A minibinder against the regulatory protein RecX

The surface that this binder covered on RecX, a regulatory protein from Alcaligenaceae, was a stretch of helices and loops rich in arginine and lysine, with aromatic and aliphatic side chains exposed among the charges. Every structure and binding effect described here was computed, not measured.

The target sequence was: MTRANRQRGAQEARTRTAYKIMQSIFERCRAEGLTDEQTHQAIKDAYPWGERRAWPYKAWLIARREFYEAHGLPLRARRSIAESLEADS

The starting binder, 90 residues with three helices, was: QLEDVARIFNRHQRRFFRKLGQELREQQGAEGIDEDDIRDEIIEFLHYLLERQGFPPDDENDQFSPEQGQQFEQILEQQRRRFRRFLAQQ

Backbone model:
Amino acid sequence: MTRANRQRGAQEARTRTAYKIMQSIFERCRAEGLTDEQTHQAIKDAYPWGERRAWPYKAWLIARREFYEAHGLPLRARRSIAESLEADS
Amino acid sequence: QLEDVARIFNRHQRRFFRKLGQELREQQGAEGIDEDDIRDEIIEFLHYLLERQGFPPDDENDQFSPEQGQQFEQILEQQRRRFRRFLAQQ
């Protein structure tokens, strides 16, 4: 297994973990009757891996976009801009 | 390495800002654009560019060094301010 493959696997695992965290928060917020905005804030506050600029945060943002799309939460940017720019080139 | 990413960002800046502004306005309205969403989209694009440059994580936890973190934050804040100016000119 190459170093690049290990890094890709780690990011995939982080993305799955982030999705599970968001699922747990969402279910709790729903049970408490919180608004979508309150739920969004709770999810934002739950980031577990330290600084919000390193590679784990990238995985978090990918999972958040997918989670929000699947659950109808307020999406501010539903499609990766990088993917859009690459498709247009 | 991060200086190279900044230069590449600048080459794509106009296209990136136009698409980001279009997406945010379509989904949030002109008055509802959230600064956190702006920050997060710029972070995602910076990471995309870093990956294309073959820039590996700095340690076992894939964190930036303190120096790299400062450089990343400087680029991020610069682009956030430029995007706000871009929006004001729309």

The binder's first helix lay against Ile81 and Leu85 of the target. Its second ran past target Lys44, Tyr57 and Lys58, the following loop met target Trp55, and its third helix reached target Arg53. Each design was made by editing the best binder so far, which we will call the current lead.

1. E41W appeared highly beneficial to predicted binding. Glu41, in the binder's second helix, had only grazed target Ala77 and Ile81, whereas tryptophan settled against both. Nearby, binder Phe45 and Tyr48 picked up target Ile81 and Leu85 respectively, while the first helix lost packing against that leucine. The large ring probably covered a nonpolar patch that a carboxylate suited poorly. This design became the current lead.

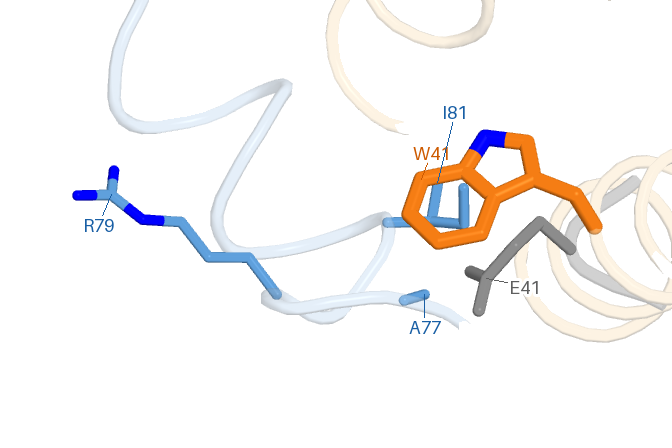
E41W is shown beside target Ala77, Arg79 and Ile81, with the old side chain gray, the new one orange and the target's residues blue. Throughout, dashed lines are the polar contacts of just the one model drawn; a bond that most other predictions lack is treated as absent in the text.

2. H47L was likely, relative to the current lead, very detrimental to binding. His47, in the binder's second helix, had rested against target Ala54, Trp55 and Lys58 and hydrogen-bonded to the backbone of target Arg53. Leucine kept the packing but could not make that bond. New hydrogen bonds elsewhere did not compensate, which suggested that this polar contact mattered.

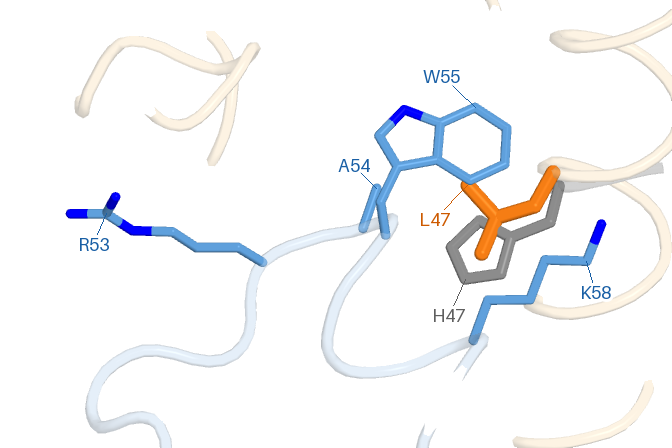
H47L is shown with target Arg53, Ala54, Trp55 and Lys58.

3. E26Q gave a binder predicted to be on par with the current lead. In the first helix, a salt bridge from Glu26 to target Arg78 became a hydrogen bond from glutamine. A neutral polar partner apparently served that arginine about as well, and the edit was not carried forward.

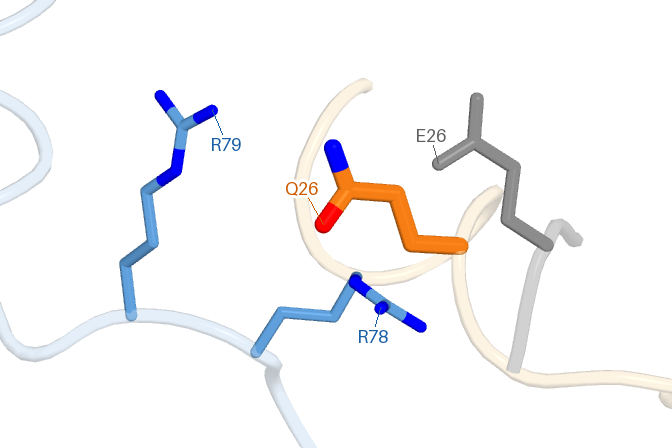
E26Q is shown with target Arg78 and Arg79.

4. F72D raised a flag for a possible large loss of affinity. Phe72, in the binder's third helix, had lain against target Arg53, and with aspartate the binder could not be placed reliably. An acid might seem a natural partner for arginine, but arginine also stacks well on aromatic rings, and that may have been what was lost.

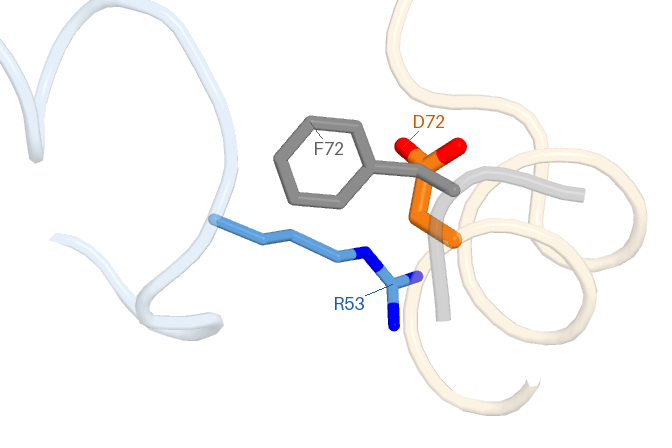
F72D, laid onto the earlier design's pose, is shown with target Arg53.

5. H47N was evaluated for its effect on binding, and the prediction was strongly unfavorable. No dependable arrangement of the complex emerged, so asparagine's contacts were unknown. Taken with the leucine result, this suggested that binder His47 supplied both a ring for packing and the reach to bond with the backbone of target Arg53.

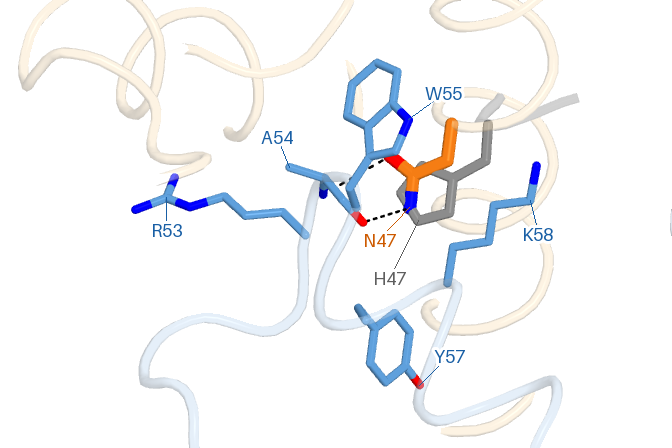
H47N is shown with target Arg53, Ala54, Trp55, Tyr57 and Lys58.

6. Q27A+D62G appeared beneficial to modelled binding. In the first helix, Gln27 had spread across target Leu75 through Arg78, whereas alanine touched only Ala77. Binder Leu24 now also met that alanine, and binder Glu23 gained a backbone hydrogen bond with target Arg78. In the binder's loop, Gly62 gave up aspartate's packing and its salt bridge to target Arg14 but kept the backbone bond with target Trp55. Smaller side chains may have allowed a closer fit, though neither edit could be credited alone. Both passed into the current lead.

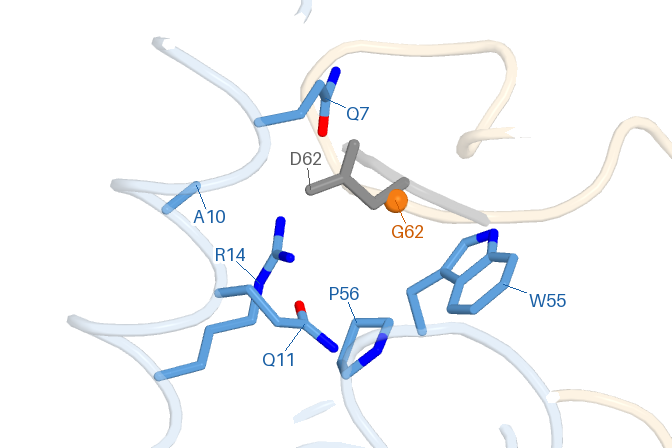
D62G is shown with target Gln7, Arg14, Trp55 and Pro56.

7. A27L was expected to be far worse for binding than the current lead. Binder Ala27 had sat against target Ala77, and leucine left the complex without a trustworthy model. Since glutamine had been accommodated here, size alone was an incomplete explanation. Perhaps the branched, nonpolar shape fitted this target loop badly.

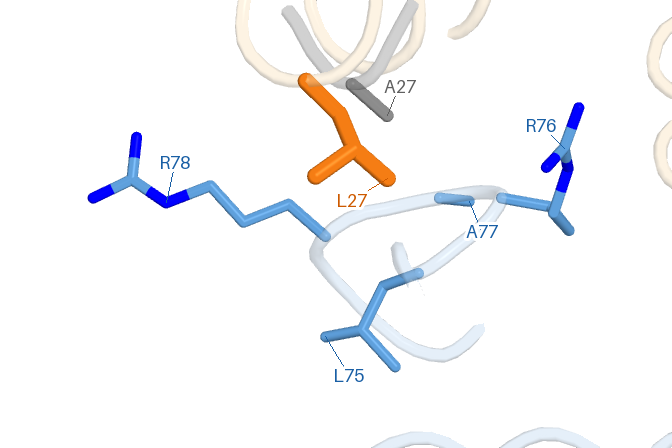
A27L is shown with target Leu75, Arg76, Ala77 and Arg78.

8. G62D+Q63M made for a poorer predicted binder than the current lead. In the binder's loop, Asp62 recovered the salt bridge to target Arg14, and Met63 leaned on target Ala54 and Pro56, which glutamine had only brushed. However, the backbone bond with target Trp55 disappeared, as did the bond from binder Glu60's backbone to target Arg14. Those bonds may have outweighed the new contacts, but the two edits' effects could not be separated.

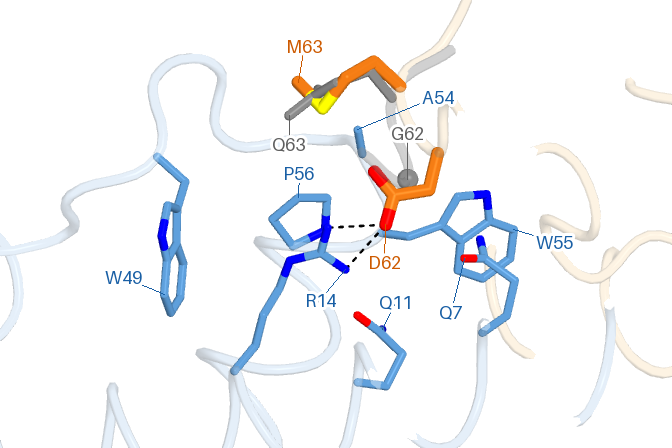
G62D+Q63M is shown with target Arg14, Trp49, Ala54, Trp55 and Pro56.

9. F45K was flagged as probably leaving computed affinity unchanged. Phe45, in the second helix, had contacted target Ile81 and Leu85, while lysine scarcely reached the latter. Elsewhere, binder Asp34 gained a salt bridge to target Lys44, and the backbone of binder Pro57 bonded to target Gln7. Either these offset the loss or the ring had contributed little. The current lead stayed.

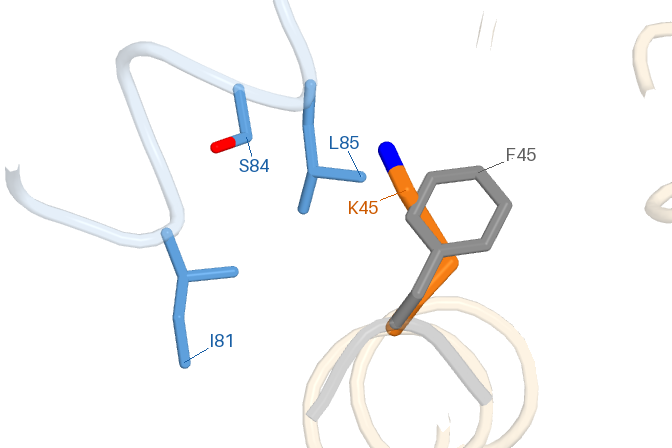
F45K is shown with target Ile81, Ser84 and Leu85.

10. D36Q was assessed, and the call on predicted binding was unfavorable. In the second helix, glutamine still touched target Lys44 and added a hydrogen bond to target Tyr57, but aspartate's salt bridge to the lysine was gone. Although binder Asp34 took up that lysine, binder Glu23 lost its salt bridges to target Arg78 and Arg79. Poorer charge pairing was a plausible cause.

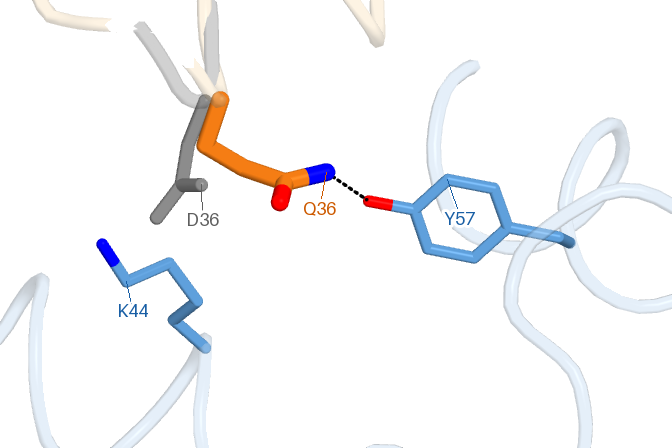
D36Q is shown with target Lys44 and Tyr57.

11. E51R+F64W appeared severely detrimental to computed binding. Binder Glu51 had touched target Trp55 and paired with target Lys58, while Phe64, in the binder's loop, had rested on target Arg53 and Ala54. The new complex was too uncertain to read. Charge repulsion, an oversized ring or both could have been responsible.

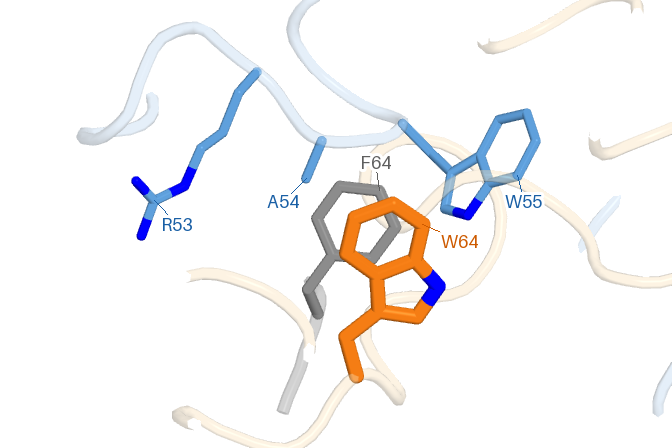
F64W, laid onto the earlier design's pose, is shown with target Arg53, Ala54 and Trp55.

12. F64L+E73Y was predicted, relative to the current lead, to harm binding greatly. Both edits altered partners of target Arg53, removing the ring of binder Phe64 and the salt-bridging charge of binder Glu73. With no reliable placement to inspect, a disturbed site around that arginine remained an inference, and neither edit could be singled out.

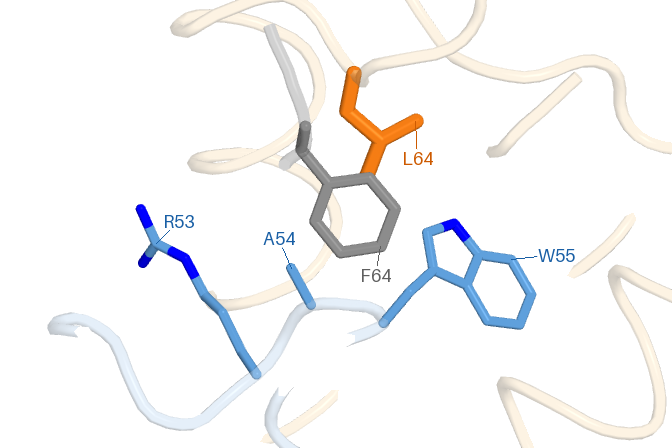
F64L, laid onto the earlier design's pose, is shown with target Arg53, Ala54 and Trp55.

13. F45L yielded a better predicted binder than the current lead. Leucine kept phenylalanine's contact with target Ile81 and let go of target Leu85, and binder Glu44 now met Ile81 too. Given that lysine had been tolerated, the ring seemed dispensable, and a compact nonpolar side chain may simply have fitted better. This design became the current lead.

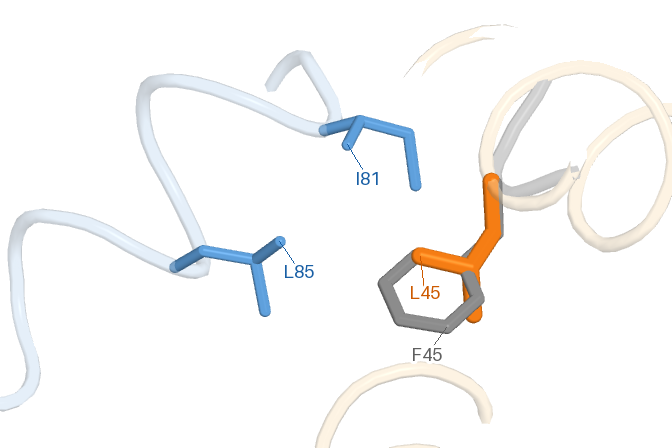
F45L is shown with target Ile81 and Leu85.

14. F16Q drew a flag for a possible steep drop in predicted affinity. Phe16, in the binder's first helix, had covered target Leu85, and the glutamine version found no convincing position on the target. A polar amide was presumably a poor substitute at this greasy contact.

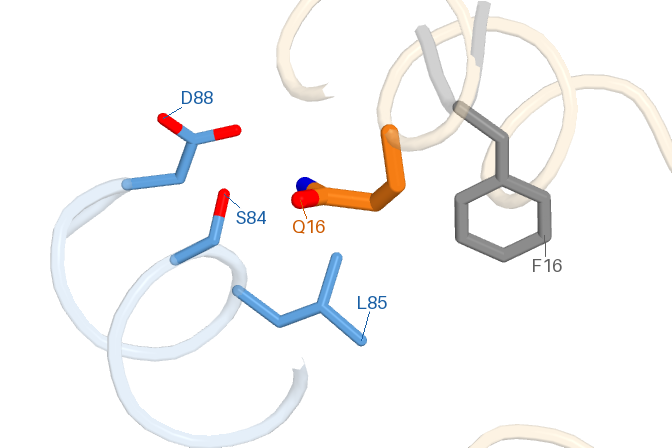
F16Q, laid onto the earlier design's pose, is shown with target Ser84, Leu85 and Asp88.

15. F64I was evaluated, and the computed effect on binding was strongly unfavorable. Binder Phe64 had by now lain across target Arg53, Ala54 and Trp55, while isoleucine's contacts could not be established. Here the position was changed alone, and hydrophobicity was evidently not enough, which pointed to the flat ring's shape.

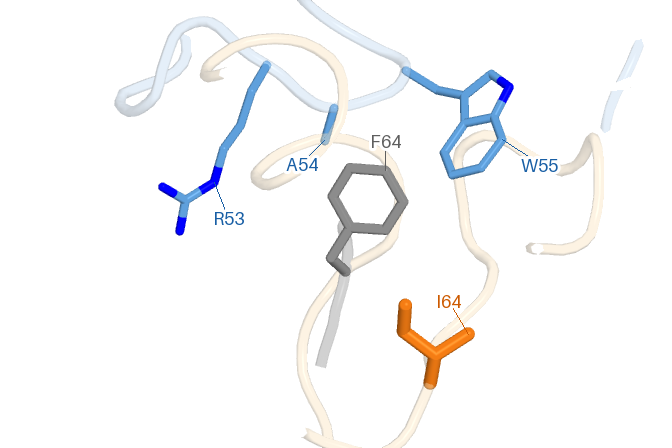
F64I, laid onto the earlier design's pose, is shown with target Arg53, Ala54 and Trp55.

16. D36R appeared highly detrimental to predicted binding. It put a positive charge where binder Asp36 had paired with target Lys44, and no credible complex resulted. Repulsion would fit the trend at this position, where the acid did best, the neutral amide worse and the base far worse.

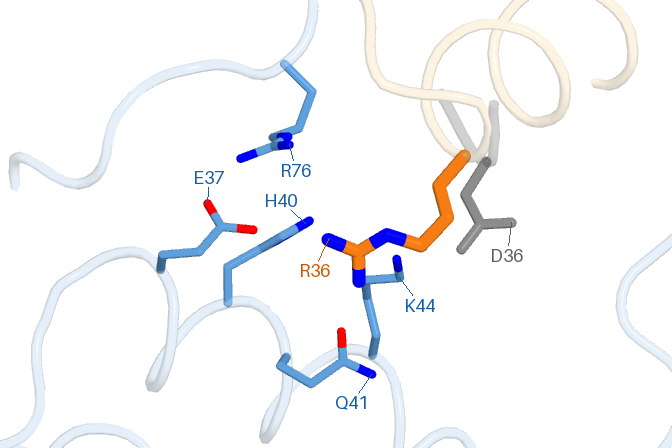
D36R, laid onto the earlier design's pose, is shown with target Glu37, His40, Gln41, Lys44 and Arg76.

The best design overall was therefore design 13, carrying Q27A+E41W+F45L+D62G. It was predicted to bind far better than the start, and its interface was modelled with confidence.

Its sequence was: QLEDVARIFNRHQRRFFRKLGQELREAQGAEGIDEDDIRDWIIELLHYLLERQGFPPDDENGQFSPEQGQQFEQILEQQRRRFRRFLAQQ

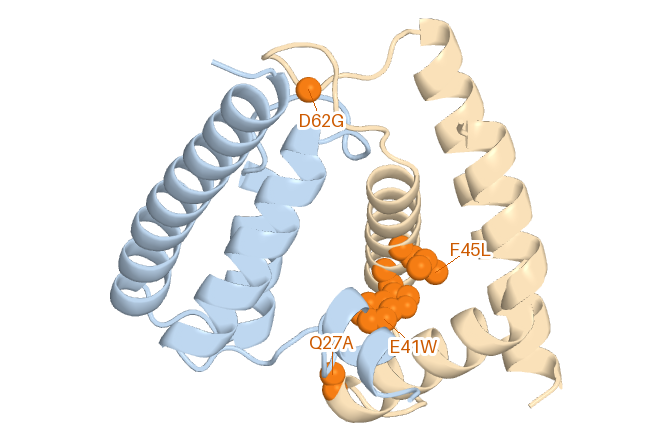
The whole final complex is shown with the target pale blue, the binder pale orange and the side chains that differ from the start as orange spheres.

So what did this target want from a binder? Over target Ile81 and Leu85, the predictions favored nonpolar cover from binder Trp41, Leu45 and Phe16. Around target Arg53 to Trp55, they favored the binder's rings: His47 with its hydrogen bond to the backbone, Phe64 and Phe72. Opposite target Lys44 they favored an acid, Asp36, although the charge on binder Glu26 was dispensable. Binder Glu51 and Glu73 also formed salt bridges but were never edited alone. Small residues at binder positions 27 and 62 were favored as a pair, near places where the two backbones bonded.

The predictions argued against leucine at binder position 27, a neutral or positive residue at 36, a polar one at 16, and giving up the rings at 47, 64 or 72. Even on so basic a surface, fit often seemed to count for more than an added negative charge.